The surface this binder covers, on an NYN domain-containing protein, is built from short stretches of helix and the loops beside them. It mixes nonpolar side chains with charged ones and exposed backbone groups. The binder is a 117-residue nanobody, with binding loops CDR1, CDR2 and CDR3. All structures and binding effects here come from computation, not from measurement.

Target sequence: MGGNGRPGWRWLDLRALATSIVAARPEWRDSHVARVVYCTTPIDGASNPSGAADQEIYLRALRAAKAVDEITKGRYITKIVKAPLAVRGPKGQAILAAPTWPVMVQDPAGQPVPDARFLVSVAQREEKGSDVNVASHLLLDLLHQRITAAVVISNDSDLAFPVAQARELIPVGMVNPSKNYTAGALRGSPHAGVGRHWWRSLRDTDLTAAQLPVQIGAITRPPGW

Starting nanobody: QVQLQESGGGLVQPGGSLRLSCAASGFTGSIIQMRWYRQAPGEEREFVAFIMLKLDYTNYADSVKGRFTISRDNGKNTLYLQMNSLKPEDTAVYFCVAFTILFQKSWGQGTQVTVSS

Numbering runs sequentially along each chain rather than by an antibody scheme. At the outset, CDR1 hydrogen-bonds to the backbone of target Glu168 and Leu169, CDR2 covers the target loop from Gln145 to Thr148, and CDR3 rests against the helices. Each step edits the baseline, meaning the best design so far.

The first step, G29S with Y57L, behaves in the prediction as an improved binder. Position 29, in CDR1, has no steady target contact before or after. In CDR2, Tyr57 lies against target Thr148, while Leu57 also reaches Arg146, and neighboring contacts rearrange. Leucine may fit this loop better, but the pairing prevents assigning credit. Both edits enter the baseline.

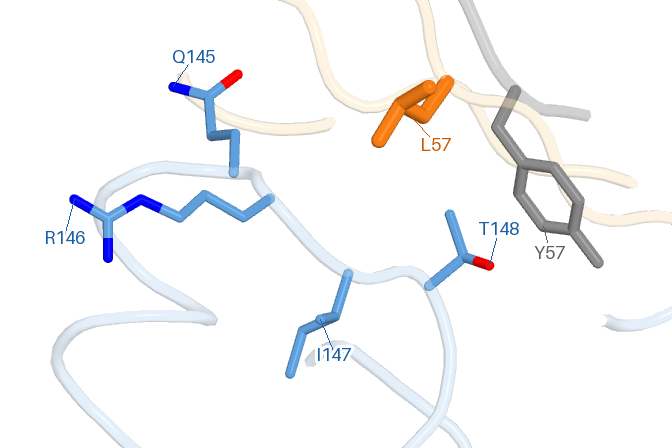
Y57L is shown with the old side chain in gray, the new one in orange, and target Gln145, Arg146, Ile147 and Thr148 in blue. Dashes in these pictures mark polar contacts in a single prediction; the text follows the consensus of the predictions, so the two can differ.

Taken together, the CDR2 edits F50N and L55Y appear to favor predicted binding. The pose shifts. Phe50 touches target Thr148, Ile170, Pro171 and Val194, of which the smaller, polar Asn50 keeps only Val194. Meanwhile, where Leu55 only grazes target Gln145, Tyr55 hydrogen-bonds to its backbone and leans on Thr148. A gain at one position may be outweighing a loss at the other. Both edits carry forward.

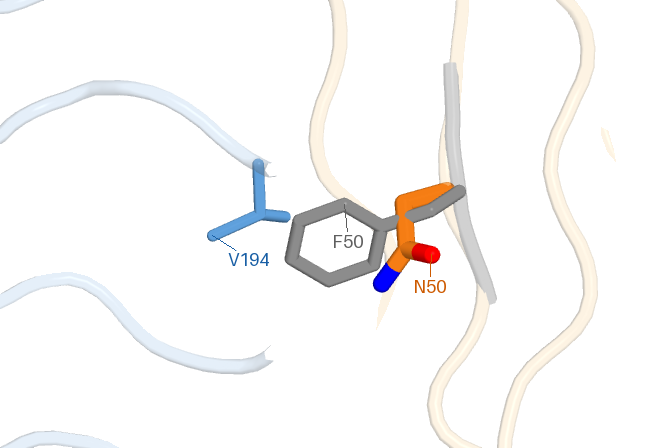
F50N is shown beside target Val194, with the old binder laid onto the new pose.

With K54T and N59F, both in CDR2, the binder is predicted to rank below the baseline. Thr54, like the lysine, touches and hydrogen-bonds to target Gln145. Phe59 trades the asparagine's hydrogen bond with target Arg196 for nonpolar contact with Pro171 and Val194. That lost bond is a plausible cost, though neither edit is isolated. Neither is kept.

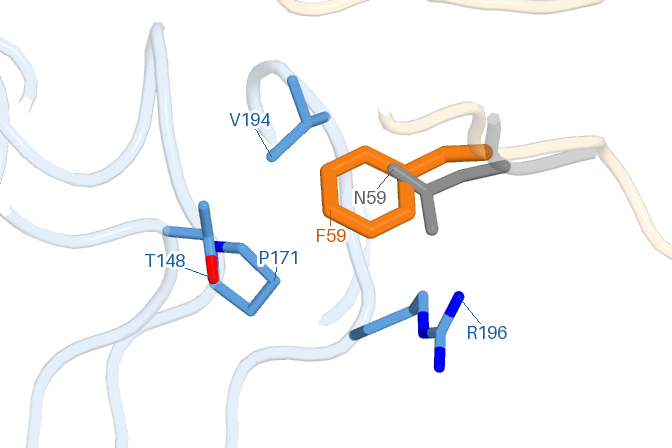
N59F is shown with target Thr148, Pro171, Val194 and Arg196.

From what the model says, F103P likely diminishes binding severely. In CDR3, the Phe103 ring covers target Leu142, Leu143, Gln165 and Leu169, a largely nonpolar helical patch. The variant adopts a different pose, with Pro103 against target Trp28, Ser31 and Ala149. Proline probably cannot fill the original space and may also distort the loop. Phe103 stays.

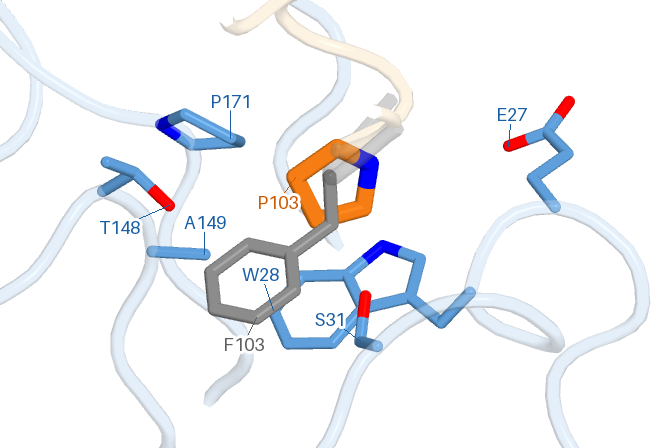
F103P is shown with target Glu27, Trp28, Ser31, Thr148, Ala149 and Pro171, with the old binder laid onto the new pose.

For M52L, the call is that predicted binding is far down. Met52, in CDR2, rests on target Thr148, whereas the leucine variant cannot be placed reliably. A branched side chain may fit poorly where flexible methionine fits, but the contacts do not explain so large a drop. The baseline stands.

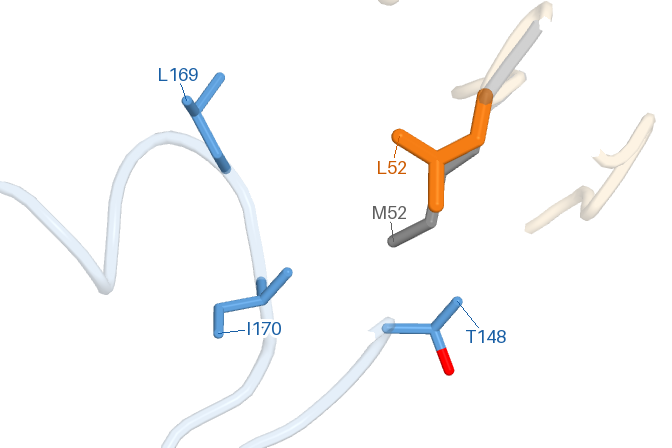
M52L is shown with target Thr148, Leu169 and Ile170, with the variant laid onto the earlier design's pose.

Variant R35Y is modelled as a badly compromised binder. Arg35, in CDR1, hydrogen-bonds to the backbone of target Glu168 and lies against Val194. With tyrosine, no dependable pose emerges. Arginine's long, flexible chain ends in hydrogen-bond donors well suited to a backbone carbonyl, a geometry the rigid ring probably cannot copy. The edit is dropped.

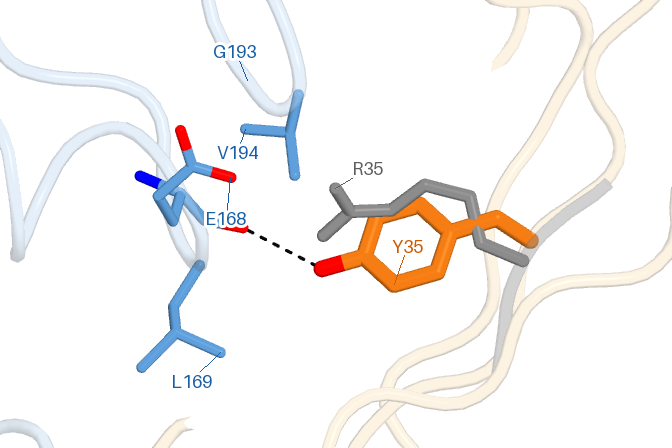
R35Y is shown with target Glu168, Leu169, Gly193 and Val194.

Taken on its own, K105Y appears to disfavor predicted binding strongly. In this baseline, CDR3's Lys105 forms a salt bridge with target Glu168. Neutral tyrosine cannot pair with that charge, which may be why the variant's placement becomes uncertain. Lysine remains.

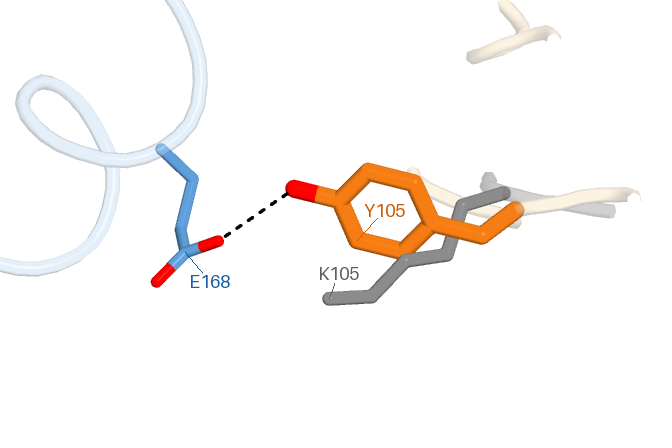
K105Y is shown beside target Glu168.

With Y55R and L57G, the binder is expected to rank far below the baseline. Tyr55 and Leu57 both press on target Thr148, and Tyr55 also bonds to the Gln145 backbone. The variant has no trustworthy pose to inspect. Glycine removes packing surface, and the new arginine could be repelled by target Arg146, so either edit might be responsible. Both are discarded.

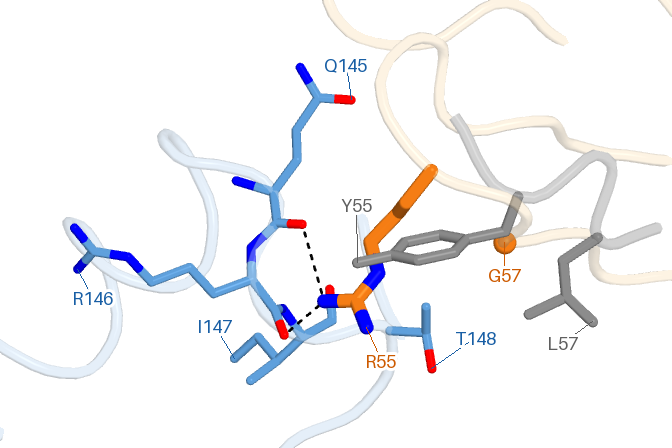
Y55R and L57G are shown with target Gln145, Arg146, Ile147 and Thr148.

According to the model, I101E likely weakens binding greatly. Ile101, in CDR3, only brushes target Leu143 and Gln145, yet the glutamate variant finds no convincing placement. Such light contacts do not account for the loss, although partly burying a charge near a leucine could be costly. Isoleucine is retained.

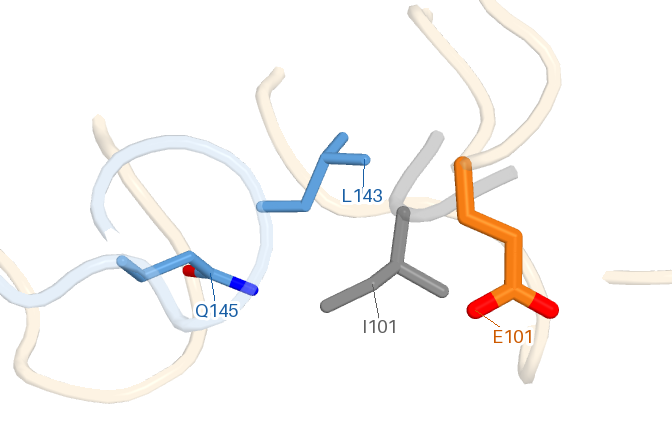
I101E is shown with target Leu143 and Gln145.

The call for N50F is that predicted binding is up. Asn50 touches only target Val194, while the restored ring spans Thr148, Pro171 and Val194, a surface that suits a broad nonpolar side chain. The pose shifts: binder Phe47 gains contact with target Arg196, the backbone of binder Leu53 bonds to target Gln145, and Tyr55 loses its hydrogen bond. This becomes the baseline. It differs from the first step's design only by L55Y, which points to that edit as the source of the second step's gain.

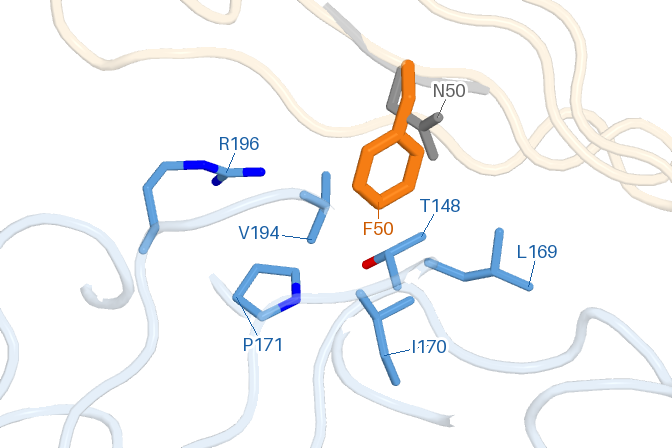
N50F is shown with target Thr148, Leu169, Ile170, Pro171, Val194 and Arg196, with the old binder laid onto the new pose.

The variant carrying L53V and D56G, both in CDR2, is computed to bind about as well as the baseline. Position 53 bonds to target Gln145 through its own backbone, which valine preserves, and position 56 makes no lasting contact either way. Neither edit is adopted.

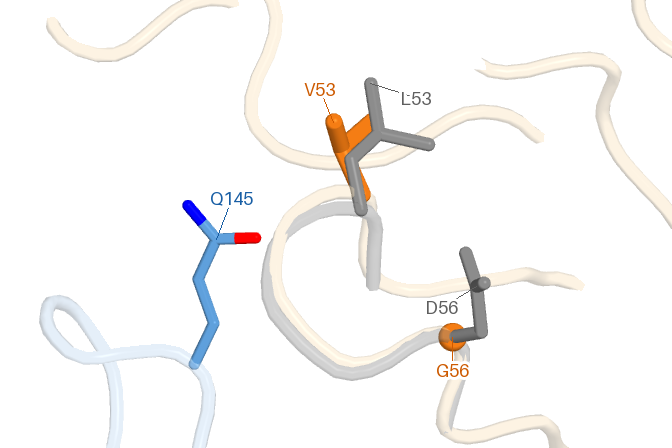
L53V and D56G are shown with target Gln145.

Taken as a pair, F50L and F99M appear to disfavor predicted binding heavily. Leu50 keeps target Thr148 but loses Pro171 and Val194, while in CDR3 Met99 touches target Leu169 as Phe99 does. The contacts suggest position 50, but the earlier design with Asn50 fares reasonably without a ring, so F99M may matter too. Both phenylalanines stay.

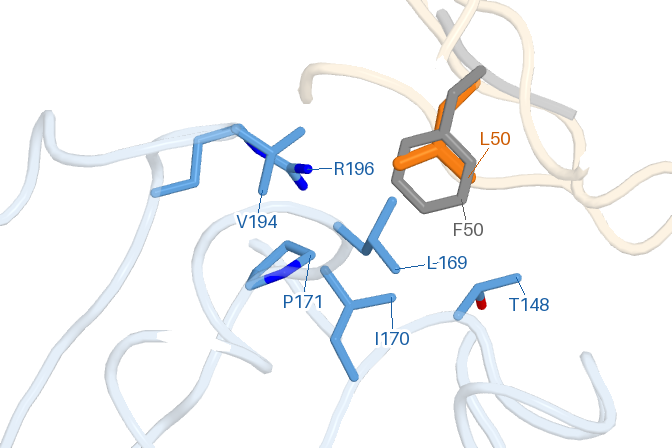
F50L is shown with target Thr148, Leu169, Ile170, Pro171, Val194 and Arg196.

With L53V alone, the binder is predicted to rank alongside the baseline. Its backbone hydrogen bond to target Gln145 again survives, suggesting that the choice between these side chains matters little. The baseline keeps Leu53.

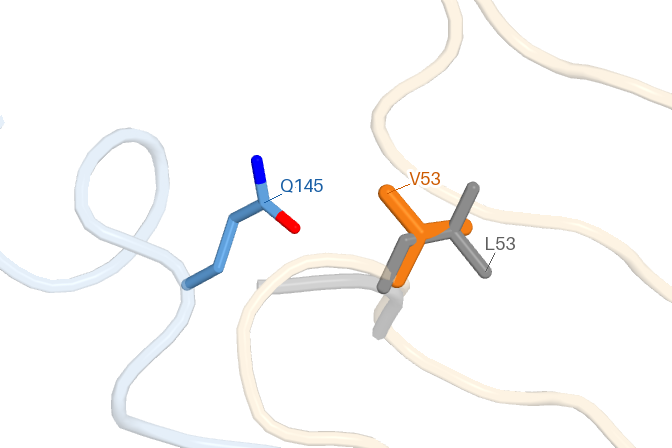
L53V is shown beside target Gln145.

In the model, R35G with Y55G likely diminishes binding. Arg35's contacts with target Glu168 and Val194 vanish, as does Tyr55's with Gln145, and neither glycine steadily touches the target. New contacts elsewhere apparently fail to compensate. The cost cannot be divided between the edits, and neither is kept.

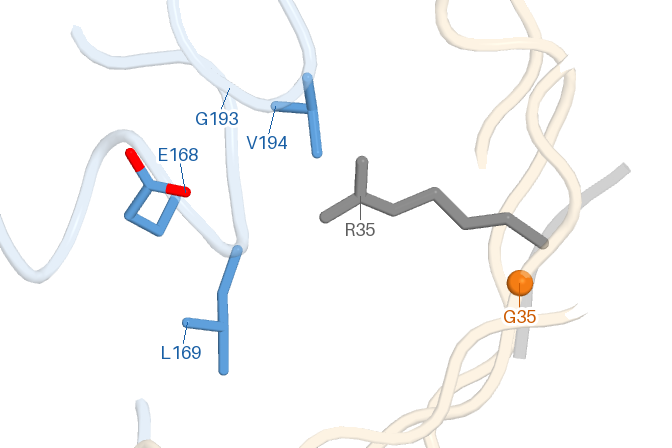
R35G is shown with target Glu168, Leu169, Gly193 and Val194.

The best design overall comes from the N50F step and differs from the start by G29S, L55Y and Y57L. It is predicted to bind far better than the starting nanobody, with a confidently modelled interface.

Final sequence: QVQLQESGGGLVQPGGSLRLSCAASGFTSSIIQMRWYRQAPGEEREFVAFIMLKYDLTNYADSVKGRFTISRDNGKNTLYLQMNSLKPEDTAVYFCVAFTILFQKSWGQGTQVTVSS

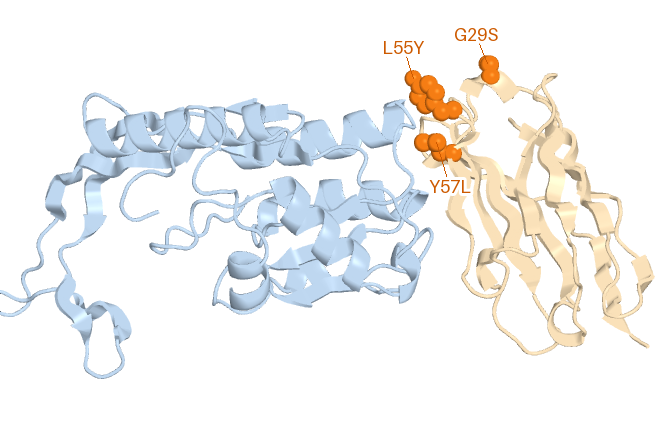
The whole final complex is shown with the target in pale blue, the binder in pale orange, and side chains that differ from the start as orange spheres.

Against this target, the predictions favor aromatic cover on two patches: binder Phe50 over target Thr148, Pro171 and Val194, and binder Phe99 and Phe103 around target Leu169. Along the target loop from Gln145 to Thr148, they favor flexible Met52, aromatic Tyr55 and, less certainly, nonpolar Leu57. Hydrogen bonds complete the interface, from binder Arg35 to the backbone of target Glu168 and from binder Asn59 to target Arg196. A positive Lys105 is also preferred to tyrosine, although its salt bridge is seen only in an earlier pose. Positions 53 and 56 tolerate the edits tried. The predictions argue against proline at 103, a negative charge at 101, leucine at 52, tyrosine at 35, and paired edits that strip contacting side chains down to glycine.